# Editing a nanobody against a Kurthia zopfii post-transcriptional regulator

Our target was a post-transcriptional regulator from Kurthia zopfii, possibly a single domain of it: MVNFESLFREVHSVLQMKTKDFENQGVRNITEETVWQYLLEKKWKDHDEEDLRMYKIVSDIFSLSKDQIVVYQQQGKVIDDAPIIELNADEIAALLEE

We started from this nanobody: QVQLVESGGGLVQPGGSLRLSCAASGIIFAFYPTGWYRQAPGKQRELVARSYIFEPPDYADSVKGRFTISRDNDKSTVYLQMNSLKPEDTAVYYCNILKYRNGVEYPDDSWGQGTQVTVSS

A model of the two together, with the target as the first chain:
């Protein structure tokens, strides 16, 4: 059984360091949740049969570059100008095509 | 596929309290933010509370200060404590995990049956 309290305590510490590093590089409005959100969407979207282990999570956090997170933030801002509560997942996907 | 089971609804007088529970299948539940939604007859489903992983929860203005979302990741369960209930809170309440597409948050396509909350004298 995975001990989620212990896992997230350790992950929280690593995320704090990474977000501070991004802030020092000039990334504005970066949060631990945004970094986590990026990883869930872009790195771990299929993590159902491979247990995400501490070493993998930590490695992926440290590997994340400024450019990746800035591009990700900008994509979210484009959609935030639209009334999101009126769009479902398919409509959002259509707005973000290629 | 995520399966969601809401419970804890019922009939309550104005000013009363209820605690809703949402049980999710699958260990992945702990990694995703969750939300509570409600849908009154003839209205669109609306988000009332969100529980994040590394940030404090947030709430719709209409329930702020009265509702409290919490989660127990080891039990794959999210809760909604509803206090000071009003007739306007009458709705079917649903939980869902929140996913992302290119930085935009949306609820998963899978919905449970919901749990009815009725506030009347």
């Amino acid at each position: 059984m995975v001990n989620f309290e212990s896992l997230f305590r350790e992950v929280h510490s690593v995320l704090q360091m990474k977000t501070k590093d991004f802030e020092n590089q000039g990334v504005r409005n970066i949060t631990e949740e945004t970094v986590w959100q990026y990883l869930l969407e872009k790195k771990w979207k299929d993590h159902d049969e491979e247990d995400l282990r501490m070493y993998k999570i930590v490695s992926d956090i440290f590997s994340l570059s400024k450019d990746q997170i800035v591009v990700y933030q900008q994509q979210g801002k484009v959609i935030d100008d639209a009334p999101i509560i009126e769009l479902n997942a398919d409509e959002i996907a259509a707005l973000l095509e290629e | 596929q995520v399966q969601l089971v809401e419970s804890g609804g019922g009939l309550v007088q104005p000013g009363g309290s209820l605690r809703l529970s949402c049980a999710a299948s699958g260990i992945i539940f702990a990694f995703y933010p969750t939300g509570w939604y409600r849908q009154a007859p003839g209205k669109q489903r609306e988000l009332v509370a969100r529980s994040y992983i590394f940030e404090p929860p947030d709430y719709a203005d209409s329930v702020k200060g009265r509702f409290t979302i919490s989660r127990d990741n080891d039990k794959s369960t999210v809760y909604l404590q509803m206090n000071s209930l009003k007739p306007e809170d009458t709705a079917v309440y649903y939980c869902n995990i929140l996913k992302y597409r290119n930085g935009v948050e949306y609820p998963d396509d899978s919905w449970g049956q919901g749990t009815q909350v009725t506030v009347s004298s």

The site was mostly helical. The binder's CDR1 and CDR2 covered a hydrophobic patch around the target's Phe4, Phe8 and Trp36 and reached Glu33, while CDR3 lay by Gln37 and Glu41. Numbering runs sequentially along each chain, without an antibody scheme.

Every structure was computed, and every verdict on binding came from a predicted score for the interface, not a measurement. Each variant was compared with the baseline, the best design up to that point.

## 1. Positions 53 and 100

Valine in place of Ile53, with tryptophan in place of Tyr100, left predicted affinity about the same. In CDR2, the shorter valine lost the target's Phe8 but kept Trp36 and a backbone hydrogen bond to Glu33. In CDR3, the larger ring met Gln37 and Glu41, just as tyrosine had.

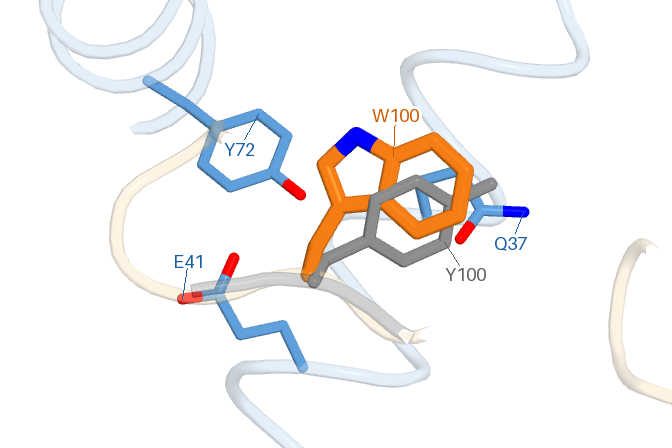
Tryptophan (new, orange) in place of Tyr100 (old, gray), with the target's Gln37, Glu41 and Tyr72 in blue. Each close-up shows one of several predicted models, with close polar atoms joined by dashes; the text counts only contacts that most of the models share.

## 2. Position 102

Tyrosine in place of Asn102 made no real difference in silico. This CDR3 residue kept its backbone bond to the target's Glu41 and traded a hydrogen bond to Lys42 for contact with Leu96, apparently an even exchange.

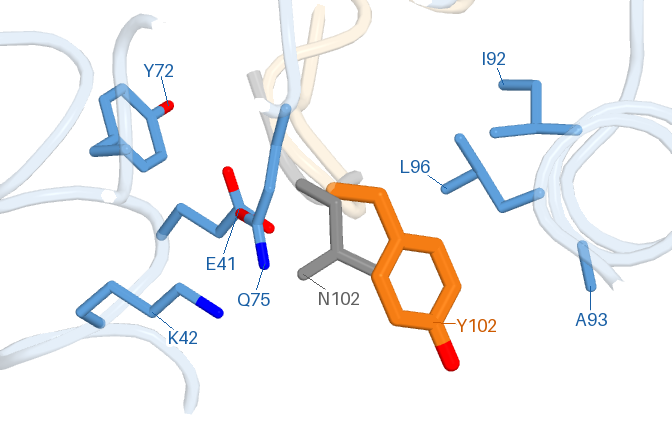
Tyrosine in place of Asn102, with the target's Glu41, Lys42 and Leu96.

## 3. Position 55

Serine in place of Glu55 was superior by the score and became the baseline. The CDR2 glutamate had hydrogen-bonded to the target's Thr31 while lying against Glu33, another acid. Serine gave up that bond and made a backbone bond to Glu33. Relief of charge repulsion was a plausible reason for the gain.

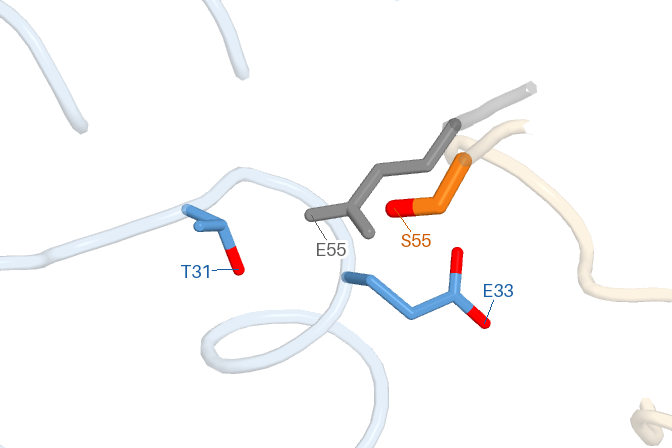
Serine in place of Glu55, with the target's Thr31 and Glu33.

## 4. Position 104

With arginine in place of Val104, the score hardly moved. Valine in CDR3 had rested on the target's Ile79, whereas arginine only grazed Gln37, Gly76 and Val78. Elsewhere, the binder's Tyr100 gained Leu40, while Phe54 lost Glu32 and Arg101 lost Leu96.

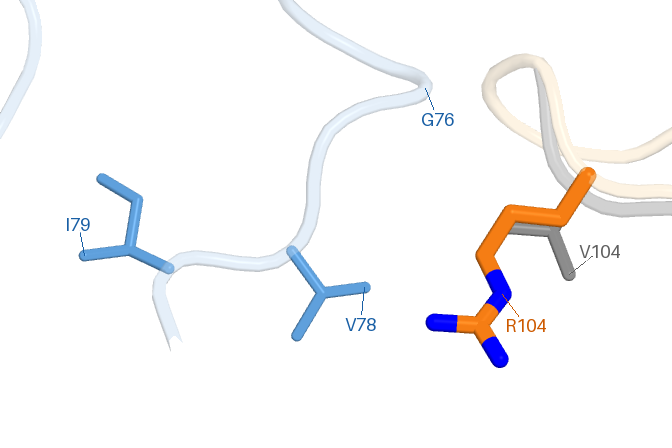
Arginine in place of Val104, with the target's Gly76, Val78 and Ile79.

## 5. Position 102

Histidine in place of Asn102 was expected neither to help nor to hurt. Like tyrosine, it reached the target's Leu96 and preserved the backbone bond to Glu41, a bond that needs no particular side chain.

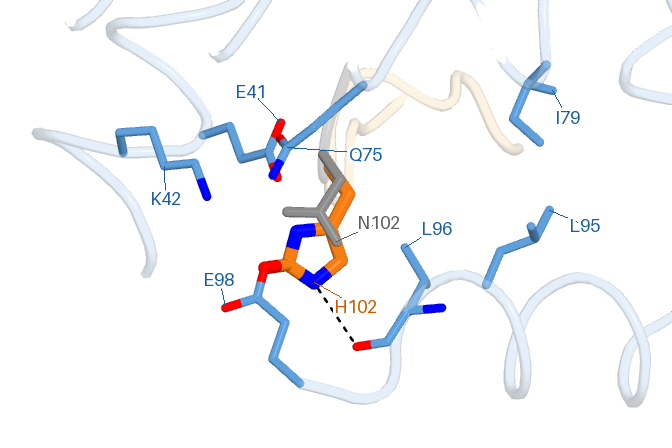
Histidine in place of Asn102, with the target's Glu41, Lys42 and Leu96.

## 6. Position 55

Arginine in place of Ser55 performed on a par with the baseline in silico. It lay against the target's Glu33 without the backbone bond and formed no salt bridge. Being rid of the acid therefore seemed to matter more than adding a positive charge.

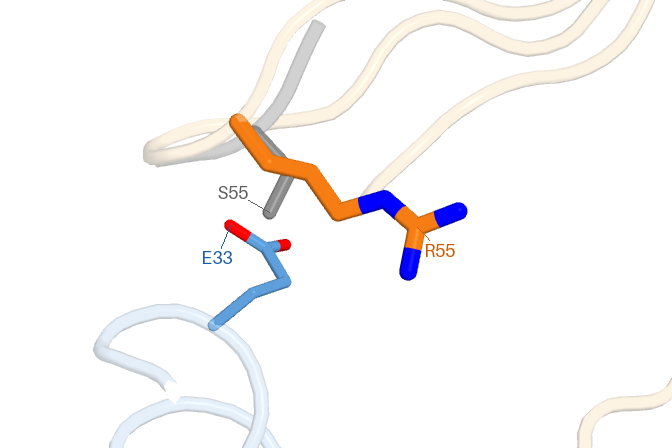
Arginine in place of Ser55, with the target's Glu33.

## 7. Position 54

Arginine in place of Phe54 sent predicted affinity far lower. This CDR2 ring had nestled among the target's Phe8, Val11, His12, Leu15, Glu32 and Trp36, and the variant could not be placed on the target with confidence. A flexible, charged side chain probably suited that largely hydrophobic pocket poorly.

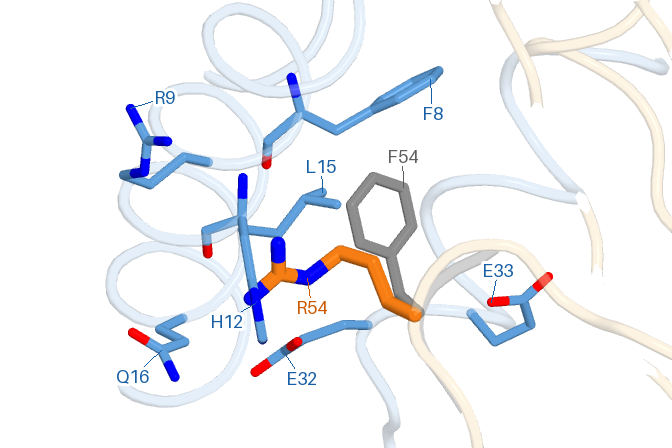
Arginine in place of Phe54, laid onto the earlier design's pose, with the target's Phe8, His12, Leu15 and Glu32.

## 8. Positions 28 and 55

Lysine in place of Ile28, together with asparagine in place of Ser55, was level by the score. The CDR1 isoleucine had touched the target's Phe4, Glu49 and Glu50, while lysine merely brushed Glu49. Asparagine reproduced serine's contacts with Glu33.

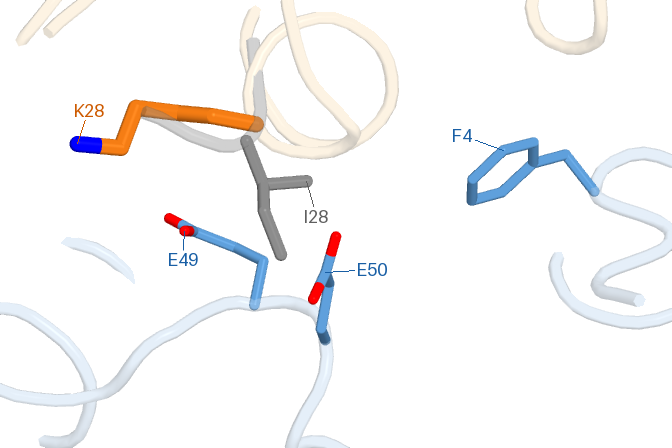
Lysine in place of Ile28, with the target's Phe4, Glu49 and Glu50.

## 9. Position 101

Lysine in place of Arg101 brought no clear change in predicted affinity. The CDR3 arginine had hydrogen-bonded to the backbone of the target's Leu96, but sat near the like charge of Lys45. Lysine shed both interactions, which may have cancelled, and still touched Leu96.

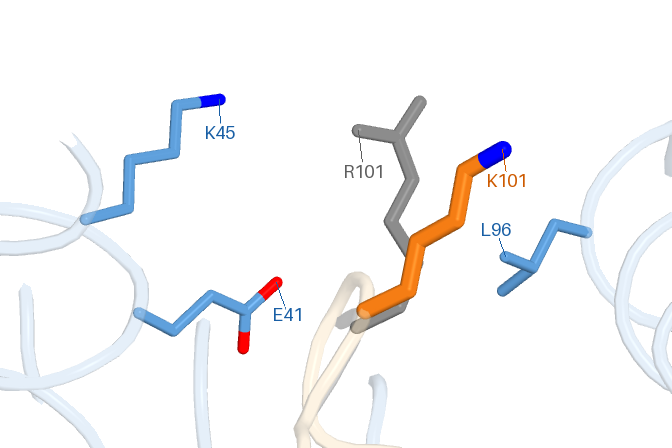
Lysine in place of Arg101, with the target's Glu41, Lys45 and Leu96.

## 10. Positions 53 and 54

Tyrosine in place of Ile53 and isoleucine in place of Phe54 underperformed badly in silico. Tyrosine still met the target's Phe8 and Trp36, but Ile54 retained only Glu32. Backbone bonds from positions 53 to 55 to Glu33 all vanished, and the binder's Phe31 lost Leu7 while Arg101 lost Leu96. The emptied pocket was a likely cause, though neither edit was tested alone.

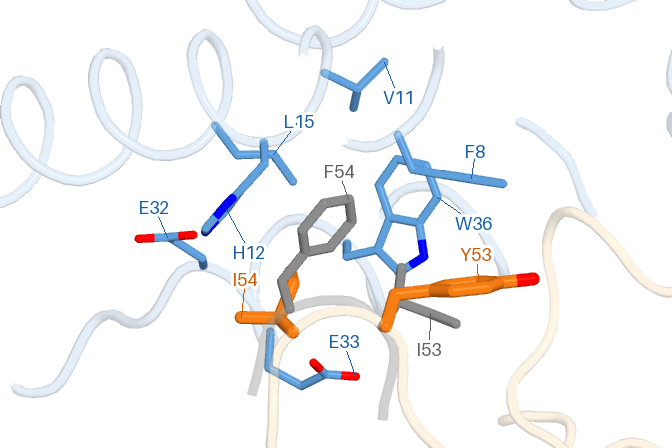
Tyrosine in place of Ile53 and isoleucine in place of Phe54, with the target's Phe8, Leu15, Glu33 and Trp36.

## 11. Position 31

Histidine in place of Phe31 was expected to hurt. It kept the target's Trp36 and Leu52, including the backbone bond to Trp36, but lost Leu7, Phe8 and Glu49. The binder's framework Asn73 also left Phe4. A smaller, more polar ring in CDR1 may have covered this hydrophobic patch less well.

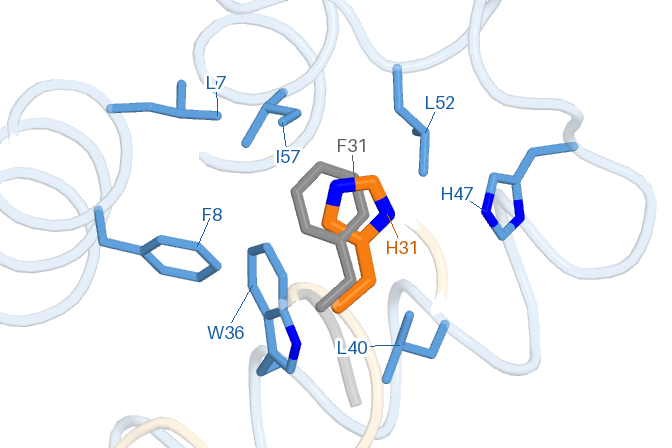
Histidine in place of Phe31, with the target's Leu7, Phe8, Trp36 and Leu52.

## 12. Position 100

Predicted affinity was higher with arginine in place of Tyr100, and this edit joined Ser55 in the baseline. Arginine kept the target's Gln37 but no longer touched Glu41. The binder's Phe31 gained Leu40 and Pro33 gained Gln37, while Ser55 lost its backbone bond. No salt bridge appeared, so the benefit may have come from how the neighbouring loops settled.

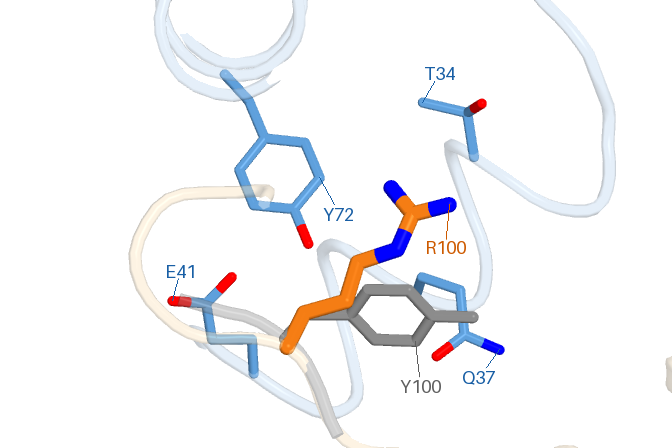
Arginine in place of Tyr100, with the target's Thr34, Gln37 and Glu41.

## 13. Positions 30 and 31

Asparagine in place of Ala30, paired with tyrosine in place of Phe31, outperformed the baseline in silico, and both were carried forward. Asn30 kept the target's Phe4 and lost Phe8. Tyr31 held Phe4, Leu52 and Trp36, backbone bond included, but lost Leu7, Phe8, Leu40 and Glu49. These thinner contacts did not explain the gain, and neither edit could be credited alone.

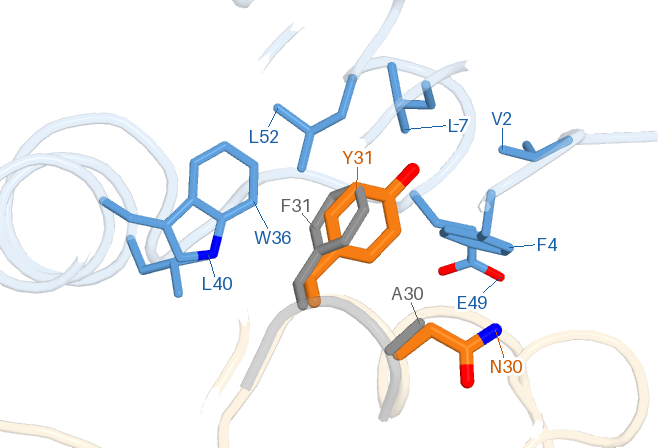
Asparagine in place of Ala30 and tyrosine in place of Phe31, with the target's Phe4, Trp36 and Leu52.

## 14. Position 100

Lysine in place of Arg100 was inferior by the score. It stayed on the target's Gln37 and even added a hydrogen bond there, but the binder's pose shifted. Positive charge alone was apparently insufficient, and arginine's broad, flat tip may have seated the loop better.

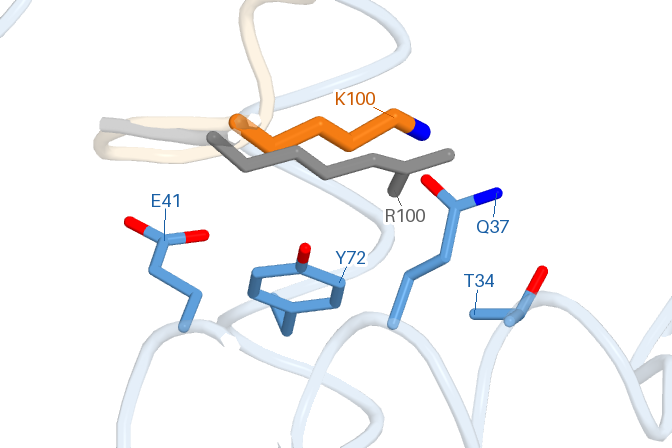
Lysine in place of Arg100, with the target's Thr34, Gln37 and Glu41.

## 15. Position 54

Leucine in place of Phe54 was expected to hurt severely. Where the ring had filled the pocket by the target's Phe8, Leu15 and Trp36, leucine yielded no reliable model of the complex. Since leucine is also hydrophobic, the pocket probably needed the ring's size and shape.

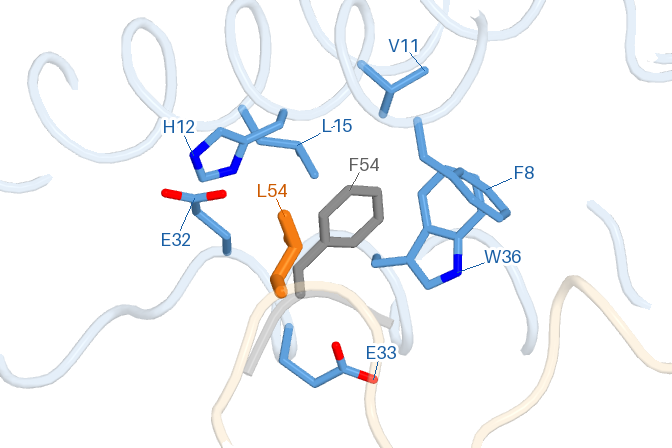
Leucine in place of Phe54, laid onto the earlier design's pose, with the target's Phe8, Val11, Leu15 and Trp36.

## 16. Positions 31 and 100

Leucine in place of Tyr31, with tyrosine in place of Arg100, gave much lower predicted affinity. Leucine kept the target's Trp36 and Leu52 and exchanged Phe4 for Phe8, while Tyr100 regained Glu41. The binder's Ser55 recovered its backbone bond, but Pro33 lost Gln37 and Phe54 lost Glu32. Undoing the arginine and removing the aromatic ring could both have contributed.

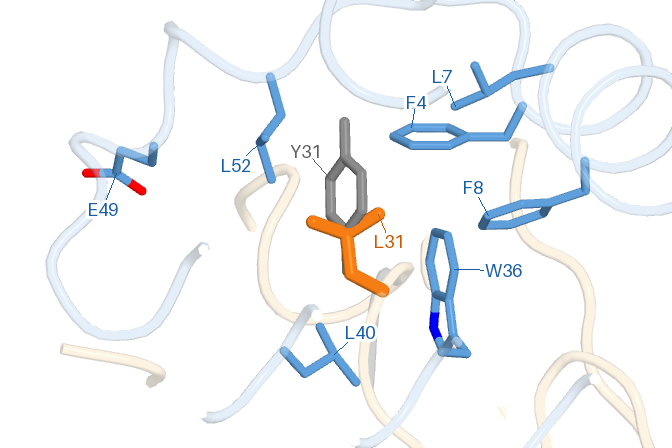
Leucine in place of Tyr31, with the target's Phe4, Phe8, Trp36 and Leu52.

## What this target wants from a binder

The best design came from variant 13 and carried Asn30, Tyr31, Ser55 and Arg100. Its modelled interface was confident, and it far outperformed the starting nanobody in silico.

Its sequence was: QVQLVESGGGLVQPGGSLRLSCAASGIIFNYYPTGWYRQAPGKQRELVARSYIFSPPDYADSVKGRFTISRDNDKSTVYLQMNSLKPEDTAVYYCNILKRRNGVEYPDDSWGQGTQVTVSS

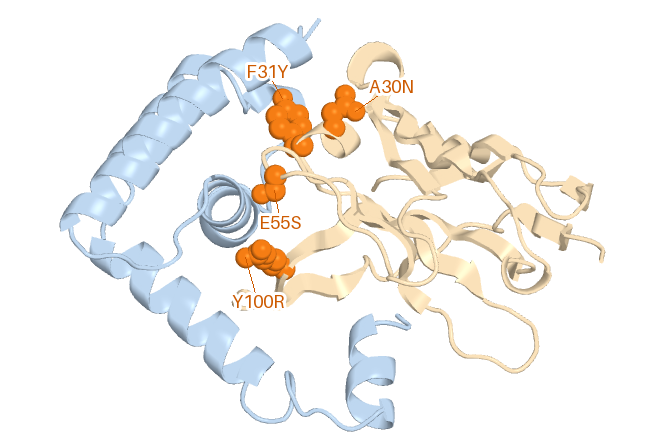
The final complex, with the target pale blue, the binder pale orange and the side chains that differ from the start as orange spheres.

Above all, the predictions favored phenylalanine at binder position 54, filling the pocket around the target's Phe8, Val11, Leu15 and Trp36. They also favored a six-membered aromatic ring at 31 against Trp36 and Leu52, best as tyrosine alongside Asn30. Arginine was preferred at 100, against Gln37, and a non-acidic residue at 55, beside Glu33.

Backbone bonds from binder residues 53 and 54 to Glu33, 31 to Trp36, and 102 and 103 to Glu41 ran through the final interface. The side chains tried at 101, 102 and 104 made little predicted difference.

The predictions argued against giving up the ring at 54, against histidine at 31, glutamate at 55 and lysine at 100, and against pairing Leu31 with Tyr100.